Changing an antibody interface, candidate by candidate

The target is a response regulator transcription factor from Segatella copri, or possibly one domain of it. The site is mostly helical and mixes charged, polar and hydrophobic side chains. The binder is an antibody Fv, made of a heavy chain (HC) and a light chain (LC). Every structure and outcome here is computed, not measured.

Target sequence: MLADLKDEEKDMAVNLLSRLRPEQQQNILERAAEQLKTSELSKKAWDLVCADLTNSERVICQMVLEGKMLKEICNELNKSESNITSQRSHIRKKLNMDRKDDLRRELEKRFYEARNSLEA

Starting design: VH: QVQLVQSGAEVKKPGASVKVSCKASGYTSTNLDITWVRQAPGQGLEWMGWIKAFIGLTNYAQRLQGRVTMTTDTSTSTAYMELRSLRSDDTAVYYCARISYSRSRNFHLWLDPWGQGTLVTVSS VL: DIQMTQSPSSLSASVGDRVTITCRASQSISSYLNWYQQKPGKAPKLLISAASTLQSGVPSRFSGSGSGTDFTLTISSLQPDDFATYYCQQEYSAPWTFGQGTKLEIK

The predicted pose of the binder on its target:
Amino acid sequence: MLADLKDEEKDMAVNLLSRLRPEQQQNILERAAEQLKTSELSKKAWDLVCADLTNSERVICQMVLEGKMLKEICNELNKSESNITSQRSHIRKKLNMDRKDDLRRELEKRFYEARNSLEA
Amino acid sequence: QVQLVQSGAEVKKPGASVKVSCKASGYTSTNLDITWVRQAPGQGLEWMGWIKAFIGLTNYAQRLQGRVTMTTDTSTSTAYMELRSLRSDDTAVYYCARISYSRSRNFHLWLDPWGQGTLVTVSS
Amino acid sequence: DIQMTQSPSSLSASVGDRVTITCRASQSISSYLNWYQQKPGKAPKLLISAASTLQSGVPSRFSGSGSGTDFTLTISSLQPDDFATYYCQQEYSAPWTFGQGTKLEIK
Repeated sequence: MLADLKDEEKDMAVNLLSRLRPEQQQNILERAAEQLKTSELSKKAWDLVCADLTNSERVICQMVLEGKMLKEICNELNKSESNITSQRSHIRKKLNMDRKDDLRRELEKRFYEARNSLEA
Repeated sequence: QVQLVQSGAEVKKPGASVKVSCKASGYTSTNLDITWVRQAPGQGLEWMGWIKAFIGLTNYAQRLQGRVTMTTDTSTSTAYMELRSLRSDDTAVYYCARISYSRSRNFHLWLDPWGQGTLVTVSS
Repeated sequence: DIQMTQSPSSLSASVGDRVTITCRASQSISSYLNWYQQKPGKAPKLLISAASTLQSGVPSRFSGSGSGTDFTLTISSLQPDDFATYYCQQEYSAPWTFGQGTKLEIK
């Protein structure tokens, strides 16, 4: 939210906020803080799920969670099908997945479990 | 028990935009994952997309890509669906539904509960 | 995209009848299929998740079966409250798709 803004955008936001009544300022800041907290918890959960994965493997997992198919992943990453298939196999091994388990579902399950645990 | 309460009916002209709200009331977890489904008069259910705010992802139906935006405001437990560049064939009842999941090892998902629906009429 | 085809599109039946509605997926979806009931002017209501799991508060006369591509919803003894439109929906992969619906009418 505010932490992701460039310096010029931060200055504009501060100027706009200064024109509001104090209680309006506090309400806006509280809402922004809650949104930032939610985003950080999701990032932490993602880091927990992907702790043993390489950066390349993490990108593949993100695309899998987005619902992208093998062909689409290959095109976006400019990599061969054999390369992506090999990386998916390594991901499955690092996650200790059963052979029949679907990668997207396992990632989603682990993400929900991690996210829930962080809010406890 | 979680209930989803949607904003009221809207009448729009072609080219306009509509933003439908979907507020979760009662006890809710931090999971505000919402699917939007619409139903044209006399027709079946059409999946519009989902926002899985809990994991930070969205997925929109290809036919609506570029015209739809789904967002959430966790501080108010409210989801929003905005549809732009409205056409007459966008006339429908718009539903929000919460994505629920089993904690079993197969991780099944389903839509429960559903909002009451919001009629959006697009006429010239 | 995964197409879901329901059969029949409409059905007339009497109270007490055994009714079977089928849903076929264009590719295997394992058991990632849900069934919903919708009455006129109302939002859909979840009946069955995971192909066969009956939701709390749903009468035991409803049952679901199948895996892979072929699924059925069965009502063992039709009651007046069961006249509605029924939809299957796959949640195997996005886009999540619904069958076209089966309208169950009183004979």

Numbering runs sequentially along each chain. Each candidate is built from the best design so far, the incumbent, and compared with it.

The first candidate carries HC F107→L, and the prediction flags a possible affinity loss. In the starting design, this CDR-H3 phenylalanine rests against target E108, K109 and Y112 and makes a backbone hydrogen bond with target R105. Leucine is still hydrophobic, but it is smaller and has no flat ring, so it probably covers that helical surface less well. The variant cannot be placed reliably on the target, and the starting design stays.

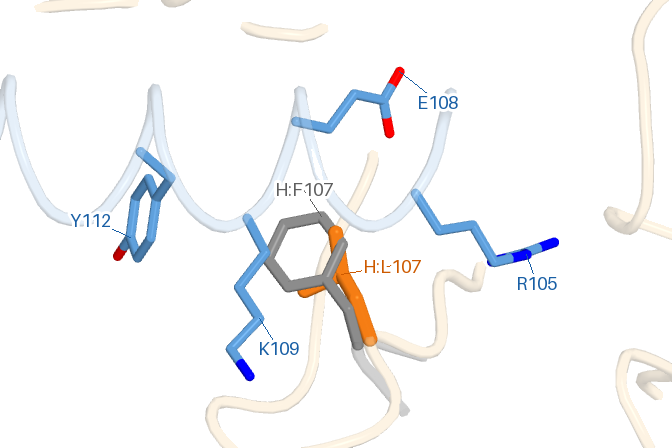
HC F107→L, with the old side chain in gray, the new one in orange, and target R105, E108, K109 and Y112 in blue. The close-ups each come from a single predicted structure, whose polar contacts are dashed; the discussion ignores those that don't recur across predictions.

On the next prediction, HC F107→P would make binding much weaker. Proline gives up the aromatic ring that lies along target E108, K109 and Y112. It also restricts the backbone, which could distort the loop where it meets target R105. No dependable bound structure emerges to confirm this, and the substitution is dropped.

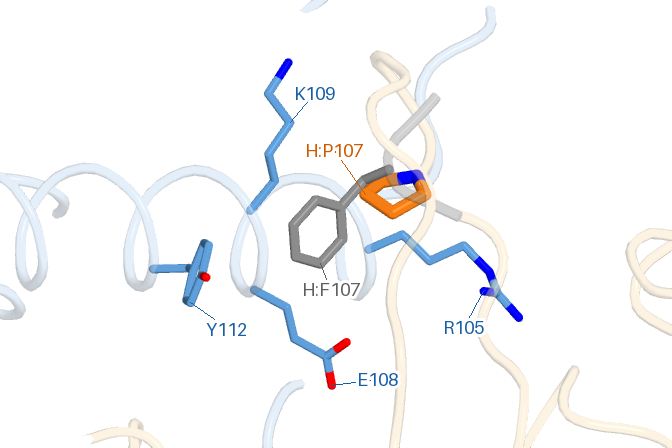
HC F107→P beside target R105, E108, K109 and Y112.

The HC A53→S + HC G56→D + HC S100→L candidate seemingly has higher predicted affinity than the incumbent. None of the original residues holds a steady contact with the target. In CDR-H2, HC S53 now makes a backbone hydrogen bond with target R115, and HC D56 hydrogen-bonds to target S42, whose hydroxyl is a natural partner for a carboxylate. HC L100, in CDR-H3, makes no lasting contact.

Nearby, HC N31 gains a hydrogen bond to target N116, and HC D33 loses its bond to target Y112. HC F54 gives up its contacts with target S42 and N116 and settles against E108 and F111. A better-seated CDR-H2 may explain the gain, but no single substitution can take the credit. All three pass into the new incumbent.

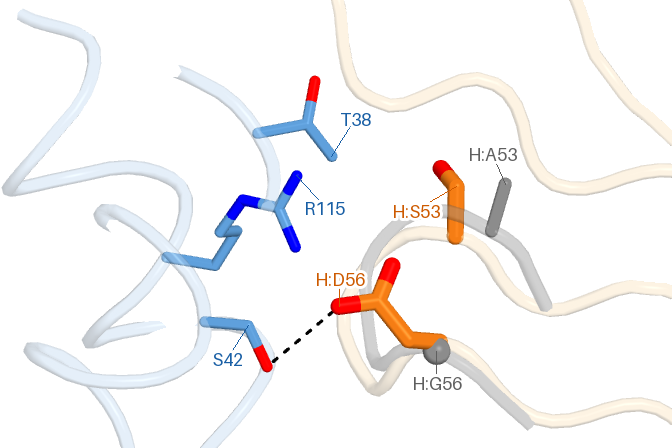
HC G56→D and HC A53→S, with target T38, S42 and R115.

For HC F54→S + HC I55→L + HC S104→L, the computed flag is a possible large affinity loss. The incumbent's HC F54 nestles among target E108, F111, Y112 and R115, and its CDR-H2 neighbor HC I55 leans on target L65 and F111. HC S104, in CDR-H3, only grazes target K109. Serine in place of the ring removes much nonpolar surface, and leucine branches differently from isoleucine, so poorer packing is plausible, though the variant's placement is uncertain. The incumbent stands.

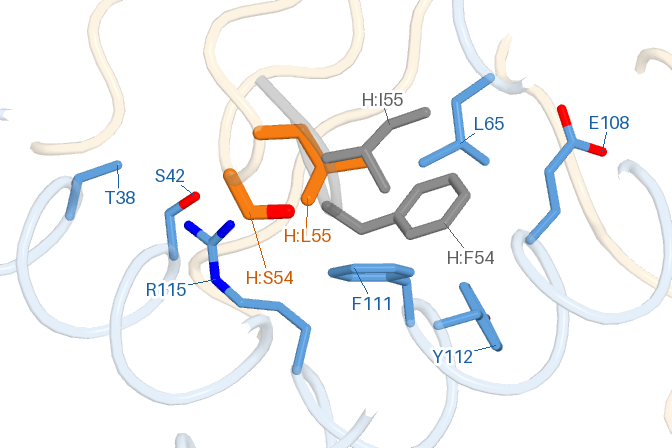
HC I55→L and HC F54→S, overlaid on the incumbent's pose near target L65, E108, F111, Y112 and R115.

As modelled, LC Y32→N would weaken binding greatly. This CDR-L1 tyrosine lies against target R105, and an aromatic face suits the long, flat-ended side chain of arginine. The short, polar asparagine probably cannot give the same support, although no convincing arrangement is found for the variant. The tyrosine is kept.

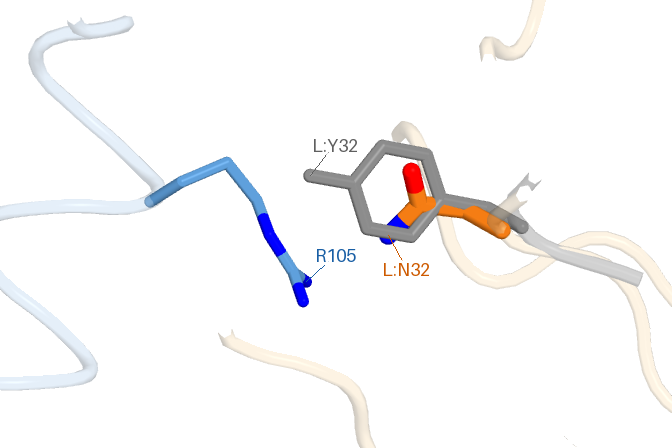
LC Y32→N next to target R105.

With HC T58→K, predicted affinity appears far higher than the incumbent's. Neither threonine nor lysine at this CDR-H2 position touches the target consistently. Elsewhere, HC N59 loses its hydrogen bond to the backbone of target E66, and HC R105 stops packing against target D98. These contacts do not explain the improvement. The lysine is carried forward into the new incumbent.

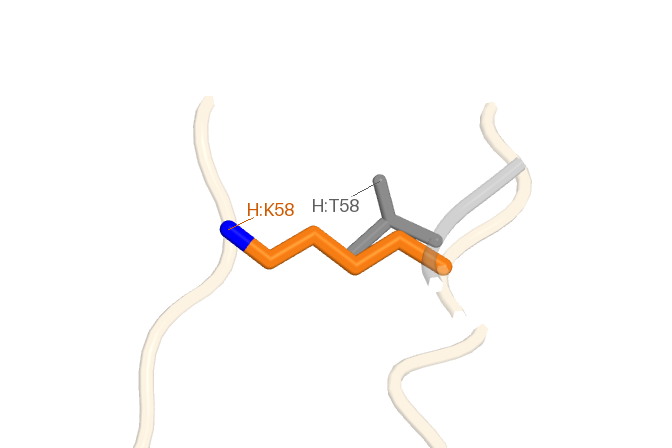
HC T58→K, with no target residue near enough to be drawn.

The prediction for HC K52→G flags a possible steep fall in affinity. In the incumbent, this CDR-H2 lysine forms a salt bridge with target E108. Glycine removes both the charge and the reach needed for that pairing, and it may also loosen the loop. There is no trustworthy model of the complex to distinguish these effects. The lysine stays.

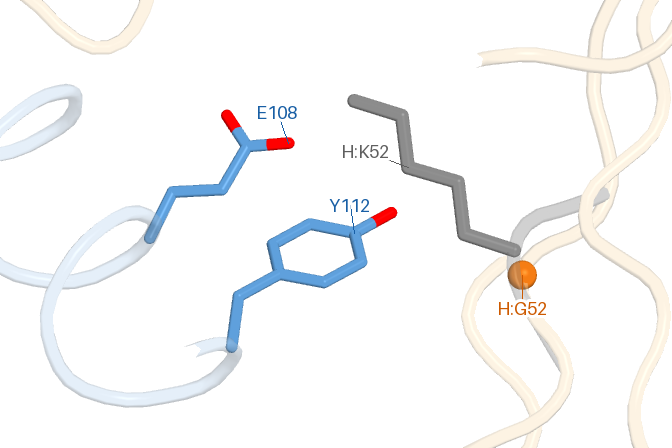
HC K52→G, superimposed on the incumbent's pose with target E108 and Y112.

By the calculation, HC T30→R + HC R105→W + LC E91→Q would make binding far weaker. HC T30 in CDR-H1 hydrogen-bonds to target E119, and HC R105 in CDR-H3 forms a salt bridge with target D98. LC E91 in CDR-L3 holds the target's own R105 through a salt bridge and a backbone hydrogen bond. Tryptophan and glutamine are neutral, so lost charge pairing is a reasonable suspect. The new arginine could in principle pair with target E119, but its position is unresolved. None of the substitutions is kept.

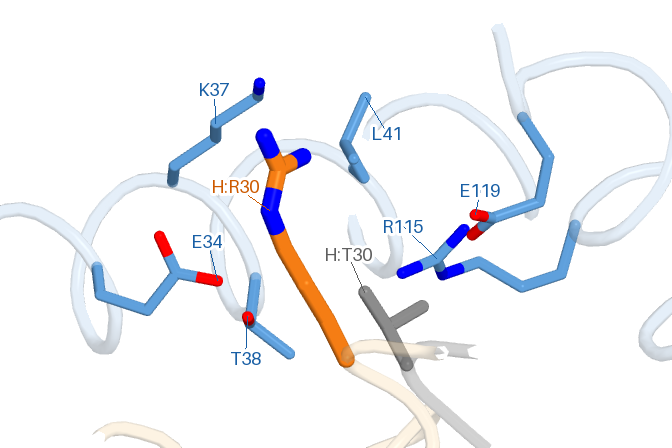
HC T30→R, laid over the incumbent's pose among target E34, K37, T38, L41, R115 and E119.

The computed affinity of HC L57→S + HC Y101→F + HC R103→P looks much lower than that of the incumbent. HC L57 in CDR-H2 sits against target L65 and E66, a surface that serine is poorly equipped to cover. HC Y101 in CDR-H3 presses on target Y112 and hydrogen-bonds to N116; phenylalanine retains the ring but lacks the hydroxyl. HC R103 merely brushes target N116, though proline there could reshape the loop. With no clear binding pose, any of these might be responsible, and the candidate is set aside.

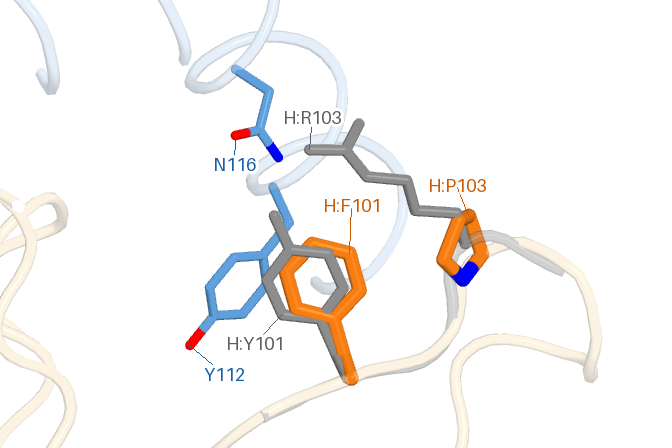
HC Y101→F and HC R103→P, overlaid on the incumbent's pose by target Y112 and N116.

HC F107→S draws a flag for a possible large loss of predicted affinity. Serine preserves the backbone hydrogen bond to target R105 but loses the packing against E108, K109 and Y112. A new hydrogen bond from HC Y101 to target Y112 does not make up the difference. Together with the leucine and proline results, this suggests that the position depends on its broad aromatic side chain. Phenylalanine remains.

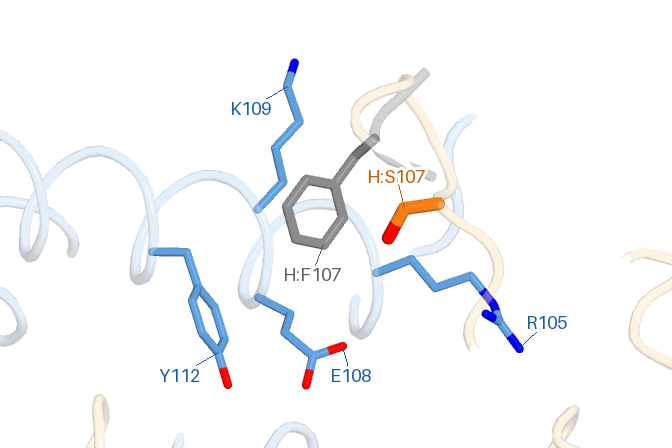
HC F107→S with target R105, E108, K109 and Y112.

On this prediction, HC S53→Y + HC F54→W + LC E91→Y would leave binding much weaker. In the incumbent, HC S53 scarcely reaches target S42. HC F54 fits against target Y112, R115, N116 and E119, with backbone hydrogen bonds to S42 and R115. Enlarging both neighbors may crowd CDR-H2 against the target, while tyrosine at LC 91 removes the charge that pairs with target R105. The variant's geometry is too uncertain to check either idea, and the incumbent is unchanged.

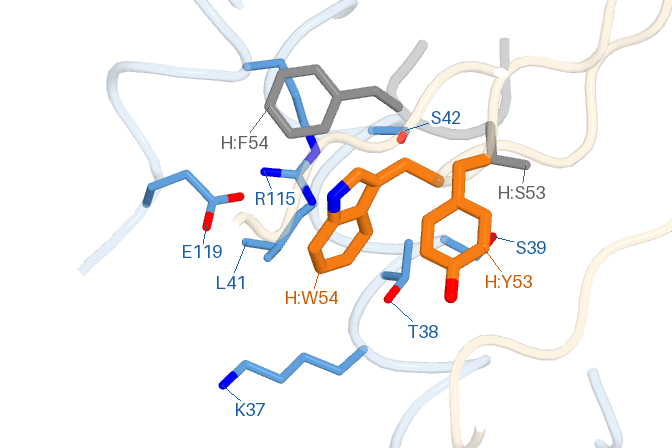
HC F54→W and HC S53→Y, superimposed on the incumbent's pose near target T38, L41, S42, R115 and E119.

Seemingly, HC I55→V + HC R105→L + HC N106→T has far lower predicted affinity than the incumbent. HC I55 now lies against target E108, F111 and Y112, which the shorter valine may struggle to reach. Leucine cannot replace the salt bridge from HC R105 to target D98, and HC N106, next along CDR-H3, has only a faint contact with target R105 to lose. Reduced packing and lost charge are both plausible causes, but the variant's pose is unsettled. The incumbent holds.

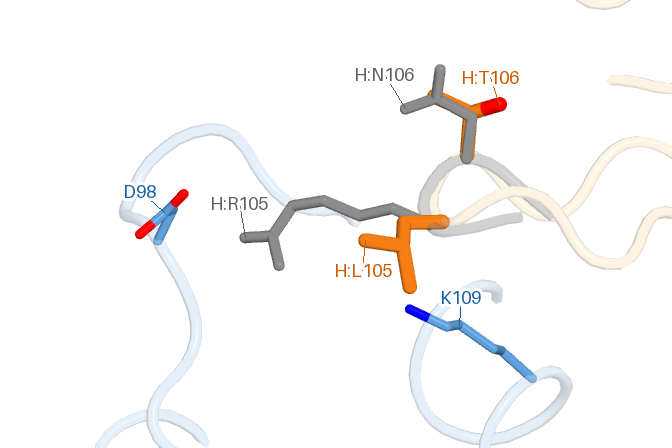
HC R105→L and HC N106→T, laid over the incumbent's pose with target D98 and K109.

The prediction flags HC F54→Y + HC L109→A + LC E91→Y as a possible no-op for affinity. HC Y54 preserves the phenylalanine's contacts and adds a hydrogen bond to target N116. Alanine at HC 109, in CDR-H3, gives up only a glancing contact with target E108. LC Y91 loses the salt bridge and backbone bond to target R105 and now hardly meets it. HC F107 also loses its backbone bond to that arginine, while LC Y32 gains a hydrogen bond to it and HC Y101 gains one to target Y112.

Gains and losses may be cancelling. Since LC E91→Y is tolerated in this company, the earlier loss alongside HC S53→Y + HC F54→W more likely involves those bulky substitutions. The tie leaves the incumbent in place.

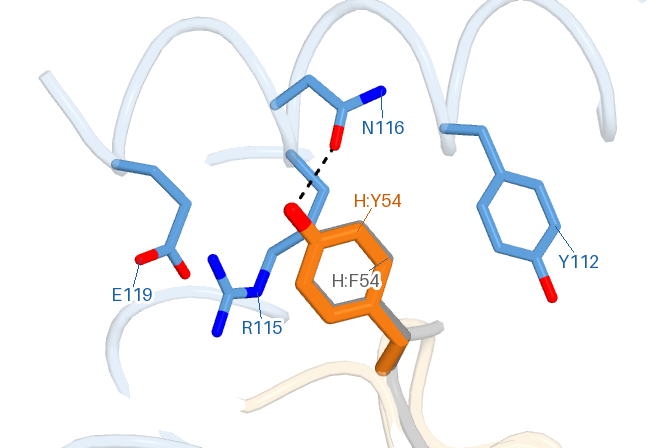
HC F54→Y beside target Y112, R115, N116 and E119.

As computed, HC F54→V + HC Y101→A + LC E91→R would make binding far weaker. Valine and alanine remove the rings that meet target Y112 from HC 54 and HC 101, along with the tyrosine's hydrogen bond to target N116. Arginine at LC 91 could also turn attraction to target R105 into repulsion. Without a reliable bound structure these remain inferences, and the candidate is dropped.

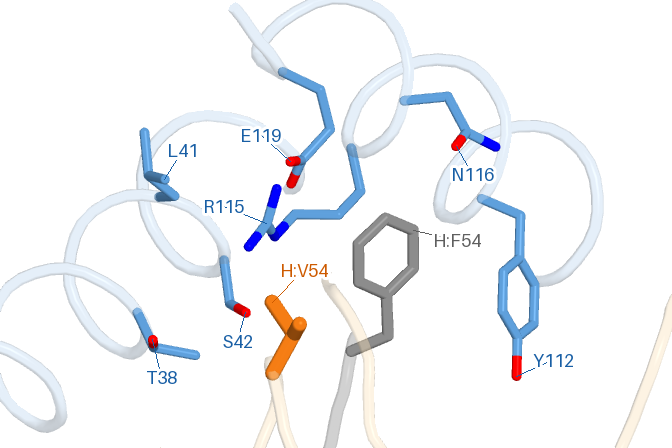
HC F54→V, overlaid on the incumbent's pose near target S42, Y112, R115, N116 and E119.

The best design overall carries HC A53→S + HC G56→D + HC T58→K + HC S100→L. It is predicted to bind far better than the starting design, with moderate confidence in its modelled interface.

Final design: VH: QVQLVQSGAEVKKPGASVKVSCKASGYTSTNLDITWVRQAPGQGLEWMGWIKSFIDLKNYAQRLQGRVTMTTDTSTSTAYMELRSLRSDDTAVYYCARILYSRSRNFHLWLDPWGQGTLVTVSS VL: DIQMTQSPSSLSASVGDRVTITCRASQSISSYLNWYQQKPGKAPKLLISAASTLQSGVPSRFSGSGSGTDFTLTISSLQPDDFATYYCQQEYSAPWTFGQGTKLEIK

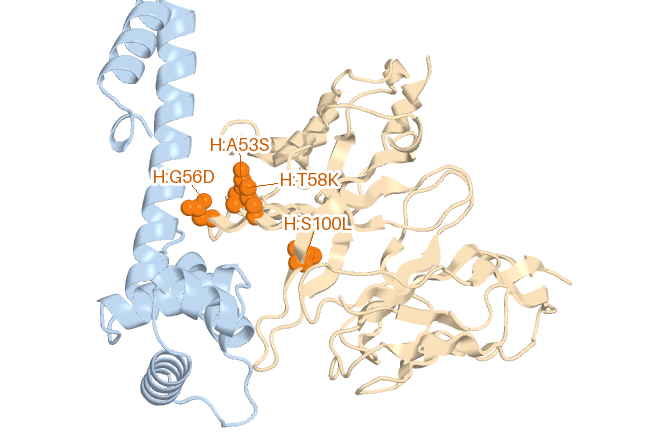
The whole final complex, with the target in pale blue, the binder in pale orange, and side chains that differ from the start as orange spheres.

Against this target, the predictions favor aromatic cover around target Y112: phenylalanine at HC 107, phenylalanine or perhaps tyrosine at HC 54, and probably tyrosine at HC 101. They also favor tyrosine at LC 32 against target R105 and lysine at HC 52 opposite target E108. Aliphatic packing from HC I55 and HC L57, the hydrogen bond from HC T30 to target E119, and the pairing of HC R105 with target D98 look useful, though that evidence comes only from combined substitutions. LC E91 complements target R105 but appears replaceable in at least one setting.

The predictions disfavor shrinking the contacting rings, stripping the charge from HC 52 or HC 105, and enlarging HC 53 and HC 54 together. The computed gains come from keeping these anchors and changing nearby positions that had no lasting contact with the target.